Engineer: The target is a GRAM domain-containing protein from Bacillota: MGGAYSASLCRGGITGGCLTIQPGGLLFTTQKIQVPRDKRRIFIPFADLRGVGPSRVFGFPAVRLETGAQGWEFVIFRRAAFLRELRSCWLGREISF

The starting minibinder is: NDLDEIERILFNIINIALEIALKIFKELKKRKKKGDKEIVRKIIRIVYKILKAVRMIVYSIWRIFRKLNGVEEEEEEEEEEEQ

Predicted complex (target, then binder):
Amino acid sequence: MGGAYSASLCRGGITGGCLTIQPGGLLFTTQKIQVPRDKRRIFIPFADLRGVGPSRVFGFPAVRLETGAQGWEFVIFRRAAFLRELRSCWLGREISF
Amino acid sequence: NDLDEIERILFNIINIALEIALKIFKELKKRKKKGDKEIVRKIIRIVYKILKAVRMIVYSIWRIFRKLNGVEEEEEEEEEEEQ
Repeated sequence: MGGAYSASLCRGGITGGCLTIQPGGLLFTTQKIQVPRDKRRIFIPFADLRGVGPSRVFGFPAVRLETGAQGWEFVIFRRAAFLRELRSCWLGREISF
Repeated sequence: NDLDEIERILFNIINIALEIALKIFKELKKRKKKGDKEIVRKIIRIVYKILKAVRMIVYSIWRIFRKLNGVEEEEEEEEEEEQ
């Protein structure tokens, strides 16, 4: 059970929304109606996560998430707080950098 | 509560800056010409300077509001971005 963070999905474009830490993974949601339904809600299970690391998009703090199928990149307003809580919710899993 | 509202406002500013930057970079790809190469490089440099200024201002405002509300943990993480 984790917090919600102002975040923007950076994939082919910039999609503003909210990235929420849930018990089983990360949920990205957006309120933009013109965004296709399958892109309005994206769930990334913790079981699929292979790596989490800091990155930058146009110089803004971002997080890159590596899964087996693809990588994800989110600009996150409070990135340090997000990473700290993610580590806590992942019960001791180390976020290496 | 007040920090949540400020976060929303500040992040909206960030998103506007990101969308404008992306739109500019897409336009620069369309104007890829021999004579335009130097102009494109200069515009890119200016865009990054503006983005840096926006980033610094937004996080400075965030730090001020956190101090006014007695919150301290967030300041340390933002310093990391500058370096």

Analyst: All structures and outcomes here come from computational predictions of the interface, not from measurements.

Engineer: Does p.Tyr59Trp with p.Glu77Val strengthen the binder's hold on the target?

Analyst: No, predicted binding stays about the same, so the starting design remains the baseline. On the binder's second helix, tryptophan covers target Pro61 and Phe77 as tyrosine does, but loses the hydrogen bond to the Phe77 backbone, suggesting that bond is dispensable. Valine, on the third helix, gives up only a faint contact with target Ala80.

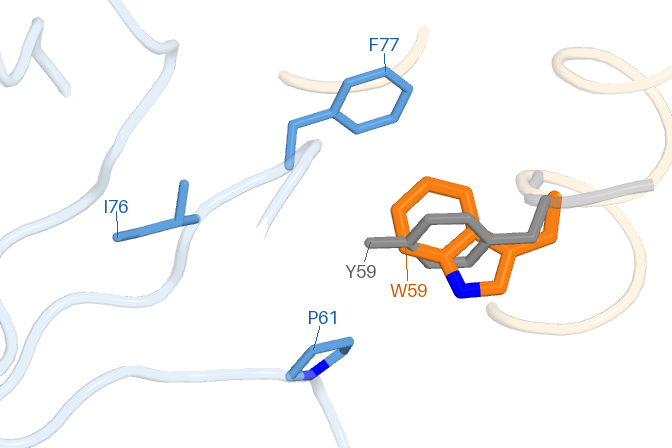
Binder p.Tyr59Trp beside target Pro61, Ile76 and Phe77, with the old side chain gray, the new one orange and target residues blue. Only one of the repeated predictions is pictured each time, with dashes for its possible hydrogen bonds; the discussion ignores those that don't recur across predictions.

Engineer: What do p.Glu7Pro and p.Tyr59Phe do to affinity?

Analyst: They sharply reduce predicted affinity. Binder Glu7, on the first helix, hydrogen-bonds to target Ser6 and forms a salt bridge with target Arg78. Proline does neither and may distort the helix. Phenylalanine keeps tyrosine's ring contacts without its hydrogen bond, much like tryptophan, so I suspect the proline, though its effect isn't isolated.

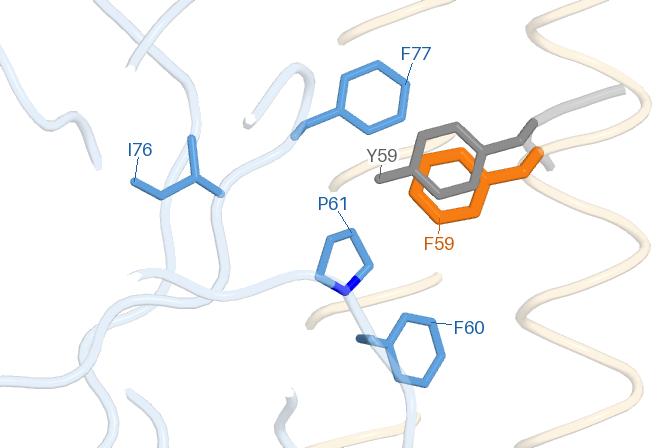
Binder p.Tyr59Phe with target Phe60, Pro61, Ile76 and Phe77.

Engineer: Relative to the baseline, is the mutant with p.Leu10Ile and p.Tyr59Leu tighter or looser?

Analyst: Much looser, by prediction. Binder position 10 meets target Phe77 with either side chain, while binder Leu59 loses both target Pro61 and the backbone hydrogen bond. Leucine may be too small to replace a ring, or beta-branched isoleucine may sit poorly in the helix.

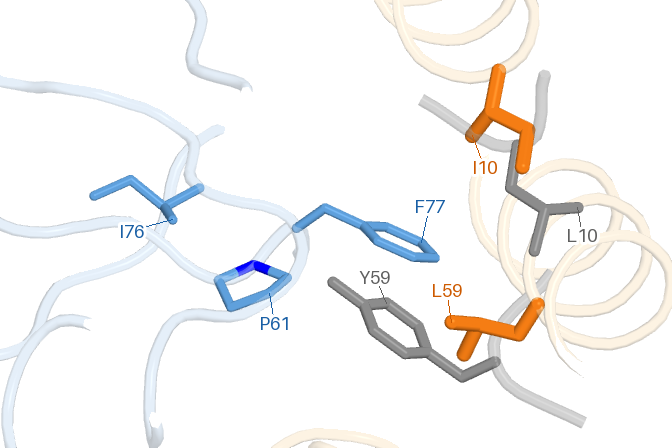
Binder p.Tyr59Leu and p.Leu10Ile with target Pro61, Ile76 and Phe77.

Engineer: Does the mutant with p.Glu19Trp and p.Glu77Gln hold on more tightly?

Analyst: Seemingly not; its modelled grip stays similar, and neither mutation is kept. Binder Glu19 rests against target Ile14 and pairs with target Lys32, whereas tryptophan only grazes that isoleucine. Binder Leu22 now reaches it, perhaps compensating. The glutamine trades a faint contact with target Ala80 for one with Arg84.

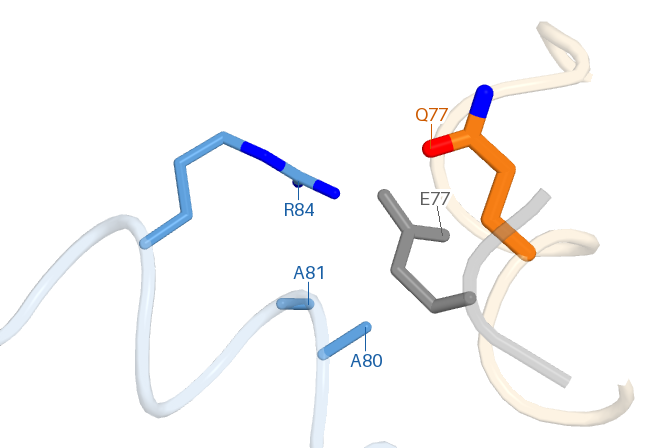
Binder p.Glu77Gln with target Ala80, Ala81 and Arg84.

Engineer: What is the expected outcome of p.Phe25Leu with p.Arg55Trp?

Analyst: Diminished binding is expected. Leucine retains the contact with target Phe58. Tryptophan removes a positive charge near target Arg56 and lies against target Phe60, Pro61 and Phe77, but sacrifices arginine's hydrogen bond to the target Gly59 backbone. Binder Leu10, Ile14 and Ala21 also lose contacts, so the pair may shift how the helices sit.

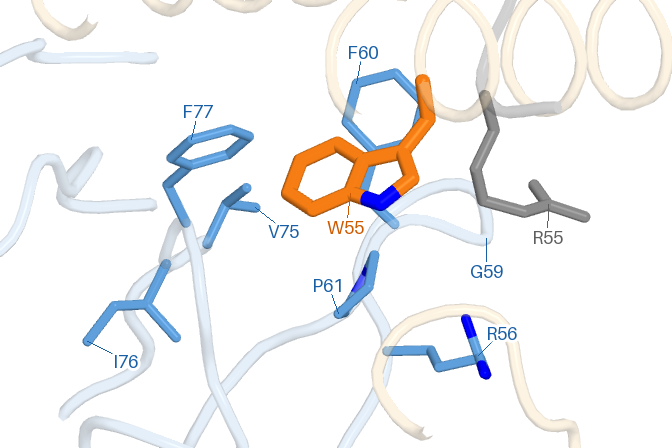
Binder p.Arg55Trp with target Arg56, Gly59, Phe60, Pro61 and Phe77.

Engineer: Is the mutant with p.Phe11Trp and p.Leu22Thr predicted to be the better binder?

Analyst: No, predicted worse. Binder Phe11 lies across target Ser6, Ala7, Ser8 and Phe77. Tryptophan adds target Val75, but binder Glu7 no longer nestles against Ser6. Threonine replaces leucine's contact with target Gly13 with glancing ones. Either the larger ring or the smaller threonine could be responsible.

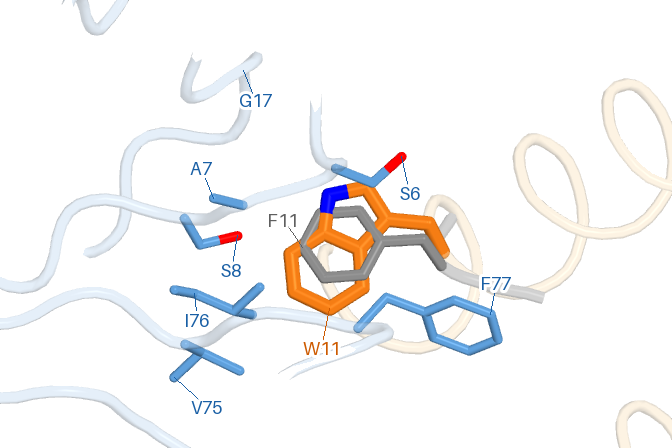
Binder p.Phe11Trp with target Ser6, Ala7, Ser8, Val75 and Phe77.

Engineer: Do p.Leu18Phe and p.Arg55Ala strengthen binding?

Analyst: No, predicted binding gets far weaker. No reliable bound arrangement emerges, so only the old contacts offer clues. Binder Leu18 sits among target Ile14, Phe58, Phe60 and Val75, a hydrophobic cluster that may lack room for a ring. Alanine also cannot supply arginine's hydrogen bond to target Gly59.

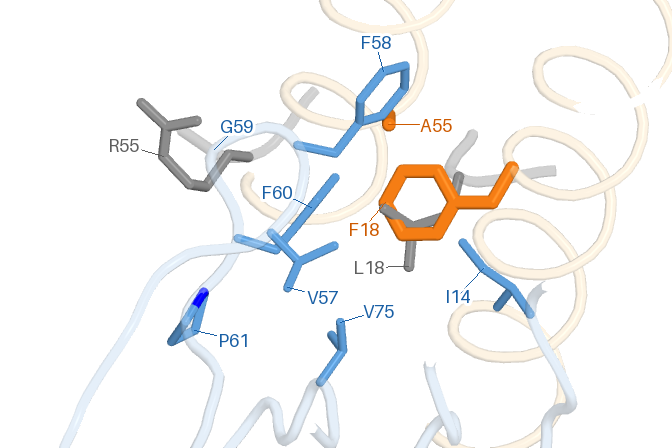
Binder p.Leu18Phe and p.Arg55Ala with target Ile14, Phe58, Gly59, Phe60 and Val75.

Engineer: What happens to affinity with p.Glu7Trp and p.Leu18Trp?

Analyst: Computed affinity falls steeply, and the binder's placement is again uncertain. Tryptophan would crowd the space binder Leu18 fills, and is a poor substitute for glutamate beside target Ser6 and Arg78. Both aromatic replacements at position 18 fit a size limit, though each comes with another mutation.

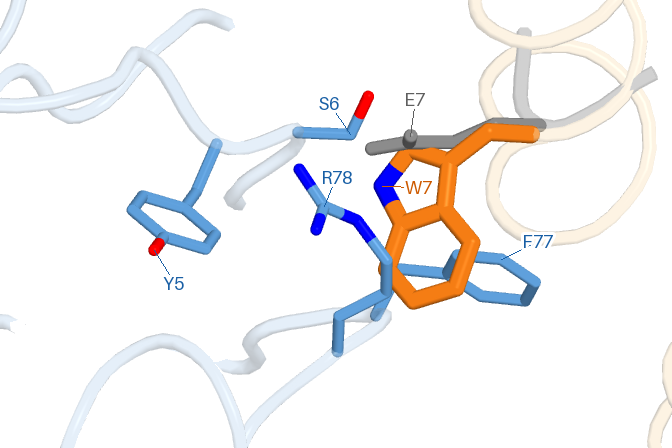
Binder p.Glu7Trp, laid onto the earlier design's pose, with target Tyr5, Ser6, Phe77 and Arg78.

Engineer: Is the mutant with p.Arg55Ile and p.Trp62Val tighter or looser than the baseline?

Analyst: Far looser in the prediction, with no trustworthy complex to inspect. In the baseline, binder Trp62 spans target Phe77 and Arg78, which valine is probably too short to do. Isoleucine cannot make the side-chain hydrogen bond to target Gly59, and two beta-branched residues may also weaken the second helix.

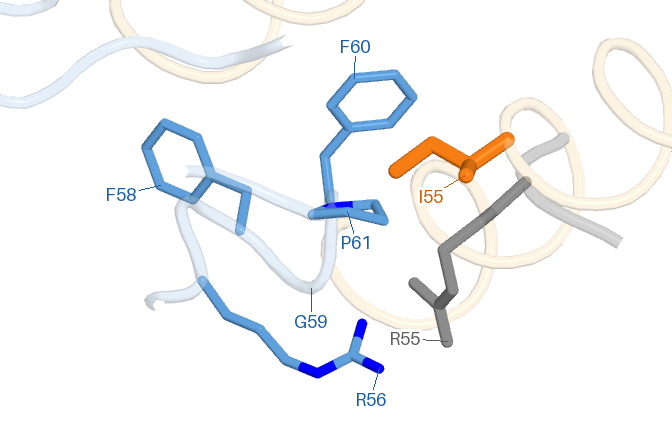
Binder p.Arg55Ile with target Arg56, Phe58, Gly59, Phe60 and Pro61.

Engineer: Does the mutant with p.Leu22Asn and p.Glu81Ala grip more tightly?

Analyst: Seemingly yes; it is predicted to bind better and becomes the baseline. Where leucine meets target Gly13, asparagine lies against target Ile14 and Phe58. Binder Asn15 gains a hydrogen bond to the target Gly16 backbone, although binder Tyr59 loses its hydrogen bond and its contact with target Pro61. Alanine drops only a faint contact with target Arg56. A polar amide may suit the backbone of the target's glycine loop, but neither mutation is tested alone.

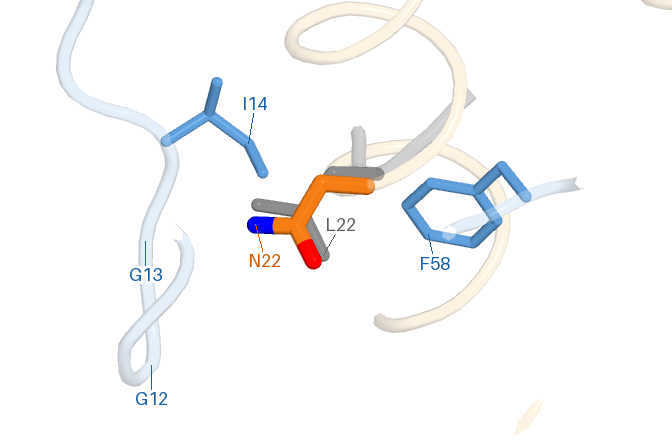
Binder p.Leu22Asn with target Gly12, Gly13, Ile14 and Phe58.

Engineer: What should we expect from p.Glu74Asp with p.Glu80Met?

Analyst: Probably improved binding, by prediction, and both join the baseline. Binder Glu74, in a loop, has no stable partner by this point, whereas aspartate forms a salt bridge with target Arg84. Methionine loses a backbone hydrogen bond to target Arg56 but stays against target Pro61, plausibly a better match for a nonpolar side chain. Binder Val58 also reaches target Phe77, and binder Tyr59 regains its hydrogen bond. Either mutation could drive the gain.

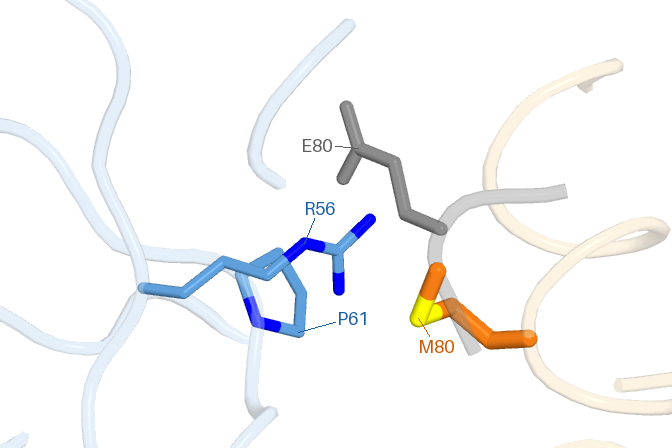
Binder p.Glu80Met with target Arg56 and Pro61, the old binder laid onto the new pose.

Engineer: Are p.Phe11Asn and p.Glu76Tyr predicted to make a better binder?

Analyst: No, predicted worse. Asparagine hydrogen-bonds to the target Ala7 backbone but gives up the ring's contacts with target Ser8, Val75 and Phe77. Tyrosine merely brushes target Ala80, where glutamate bonds to that backbone and pairs with target Arg79. Lost hydrophobic cover and lost charge pairing may both contribute.

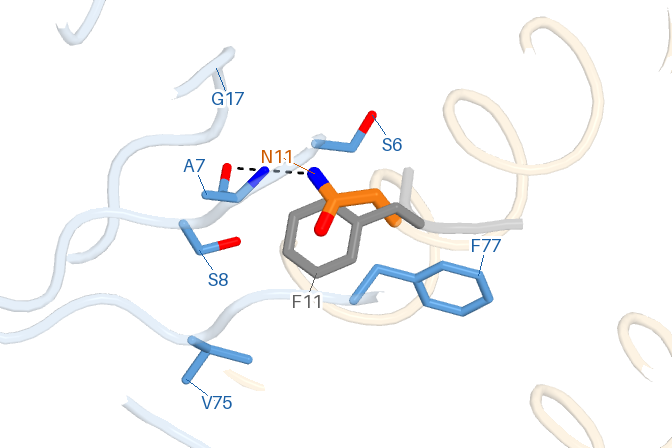
Binder p.Phe11Asn with target Ser6, Ala7, Ser8, Val75 and Phe77.

Engineer: Does p.Leu28Ala with p.Glu72Pro strengthen binding?

Analyst: No, computed binding stays about the same, and the baseline stands. Neither binder position, 28 in the first helix or 72 in the loop, has a lasting target contact before or after, which probably explains it.

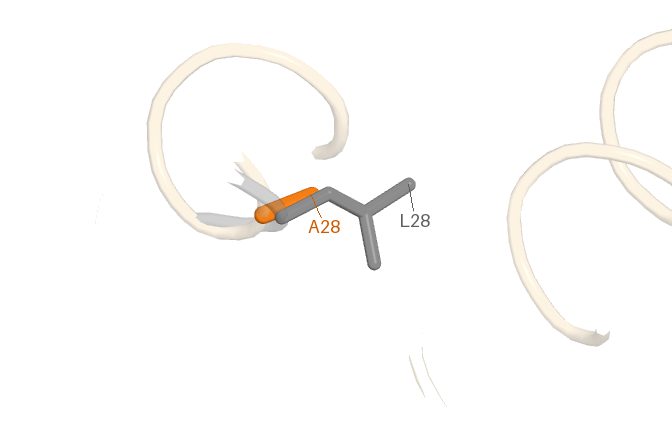
Binder p.Leu28Ala, with no target residue close enough to draw.

Engineer: What do p.Arg8Tyr and p.Asn15Ser do to affinity?

Analyst: They reduce predicted affinity. Binder Asn15 hydrogen-bonds to both target Ser8 and the Gly16 backbone, while the shorter serine keeps only Ser8. Tyrosine loses just a marginal contact with target Ser6, so the missing amide is the likelier cause, though contacts also shift elsewhere.

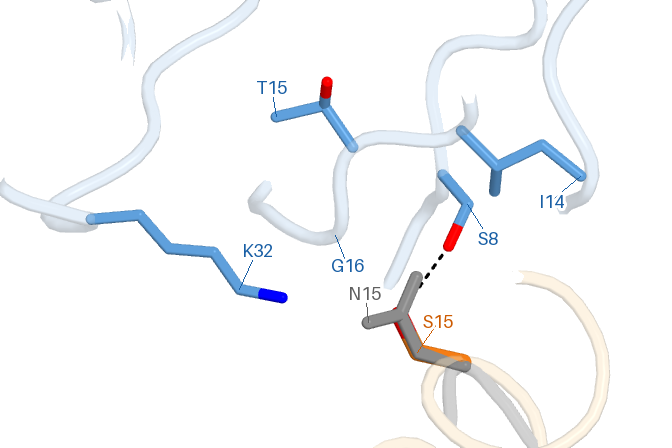
Binder p.Asn15Ser with target Ser8, Ile14, Thr15 and Gly16.

Engineer: With p.Trp62Ile and p.Asp74Gln, is binding tighter or looser than the baseline's?

Analyst: Much looser, as modelled. Isoleucine still meets target Phe77 but not Arg78, and neutral glutamine loses the salt bridge to target Arg84. Binder Arg66 now sits near the like-charged target Arg78, and binder Glu7 lets go of target Ser6. This arginine-rich patch appears to prefer a broad ring and an acid.

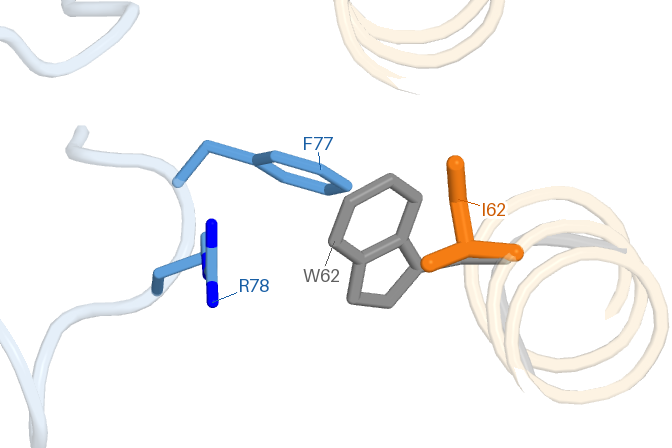
Binder p.Trp62Ile with target Phe77 and Arg78.

Engineer: Does the mutant with p.Glu19Ala and p.Val58Asp hold on more tightly?

Analyst: Seemingly not; its predicted grip loosens greatly. Alanine loses the salt bridge to target Lys32, and aspartate puts a charge where valine meets target Phe77. Binder Glu7 also loses target Ser6, and new contacts from the binder's tail don't compensate. Since the p.Glu19Trp mutant tolerates losing that bridge, I suspect the charge against the hydrophobic ring.

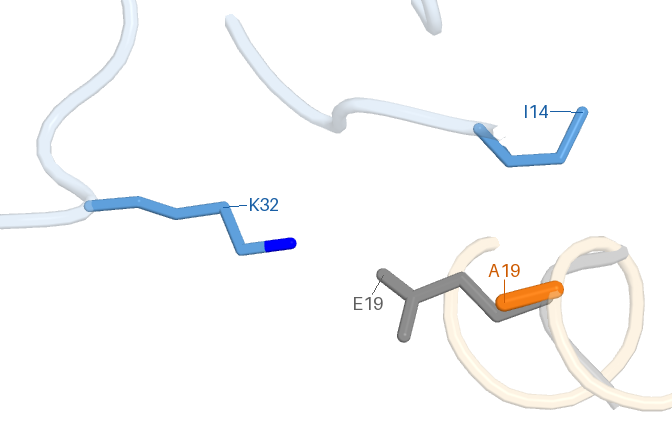
Binder p.Glu19Ala with target Ile14 and Lys32.

Engineer: What is the expected outcome of p.Glu7Asn with p.Phe11Asp?

Analyst: Greatly diminished binding is expected. Asparagine loses glutamate's hydrogen bonds to target Ser6, and aspartate retains only that serine from the surface the phenylalanine covers. These binder positions are a helical turn apart, so shortening both probably releases this end from the target strand.

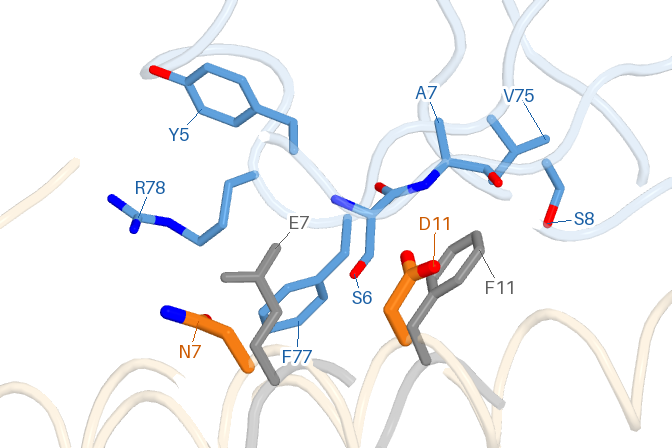
Binder p.Phe11Asp and p.Glu7Asn with target Ser6, Ala7, Ser8, Val75, Phe77 and Arg78.

Engineer: Is the mutant with p.Lys26Asn and p.Tyr59Met predicted to bind better?

Analyst: No, predicted worse. Asparagine loses lysine's hydrogen bond to the target Gly12 backbone. Methionine only skims target Phe77, which tyrosine both covers and hydrogen-bonds. Binder Trp62 also loses target Arg78. That fits a preference for a ring at position 59, though the lysine may matter too.

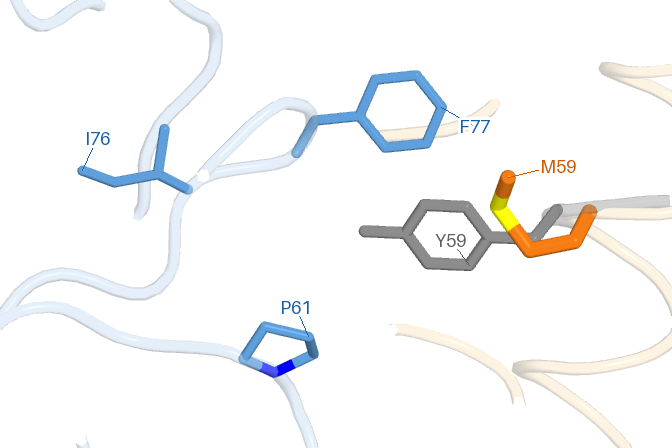
Binder p.Tyr59Met with target Pro61, Ile76 and Phe77.

Engineer: Which design comes out best overall?

Analyst: The one carrying p.Leu22Asn, p.Glu74Asp, p.Glu80Met and p.Glu81Ala, predicted to bind far better than the start, with a confidently modelled interface: NDLDEIERILFNIINIALEIANKIFKELKKRKKKGDKEIVRKIIRIVYKILKAVRMIVYSIWRIFRKLNGVEEDEEEEEMAEQ

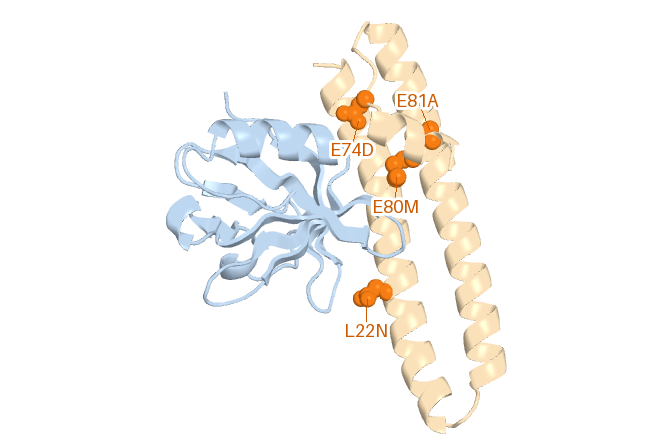
The final complex, with the target pale blue, the binder pale orange and side chains that differ from the start as orange spheres.

Engineer: What does this target want from a binder?

Analyst: The predictions favor hydrophobic cover for target Phe58, Phe60 and Phe77, though paired mutations make each position's role an inference. Binder Leu18 fits between the first two, supported by binder Ile14, Ala21, Phe25, Tyr48 and Leu51. Binder Leu10, Phe11, Val58, Tyr59 and Trp62 surround the third. Phenylalanine looks best at 11, a large aromatic at 59 and tryptophan at 62.

Around that core, they favor polar side chains with enough reach. Binder Glu7 bonds to target Ser6, binder Asn15 to target Ser8 and Gly16, binder Asn22 and Lys26 to target Gly12, and binder Arg55 to target Gly59. Acids at binder positions 74, 76 and 77 pair with target Arg84, Arg79 and Arg78, respectively, while binder Met80 covers target Pro61.

On the binder, the predictions argue against aromatic bulk at 18, a negative charge at 58, nonaromatic replacements at 11, 59 or 62, and giving up the hydrogen bonds from 7, 15 or 55.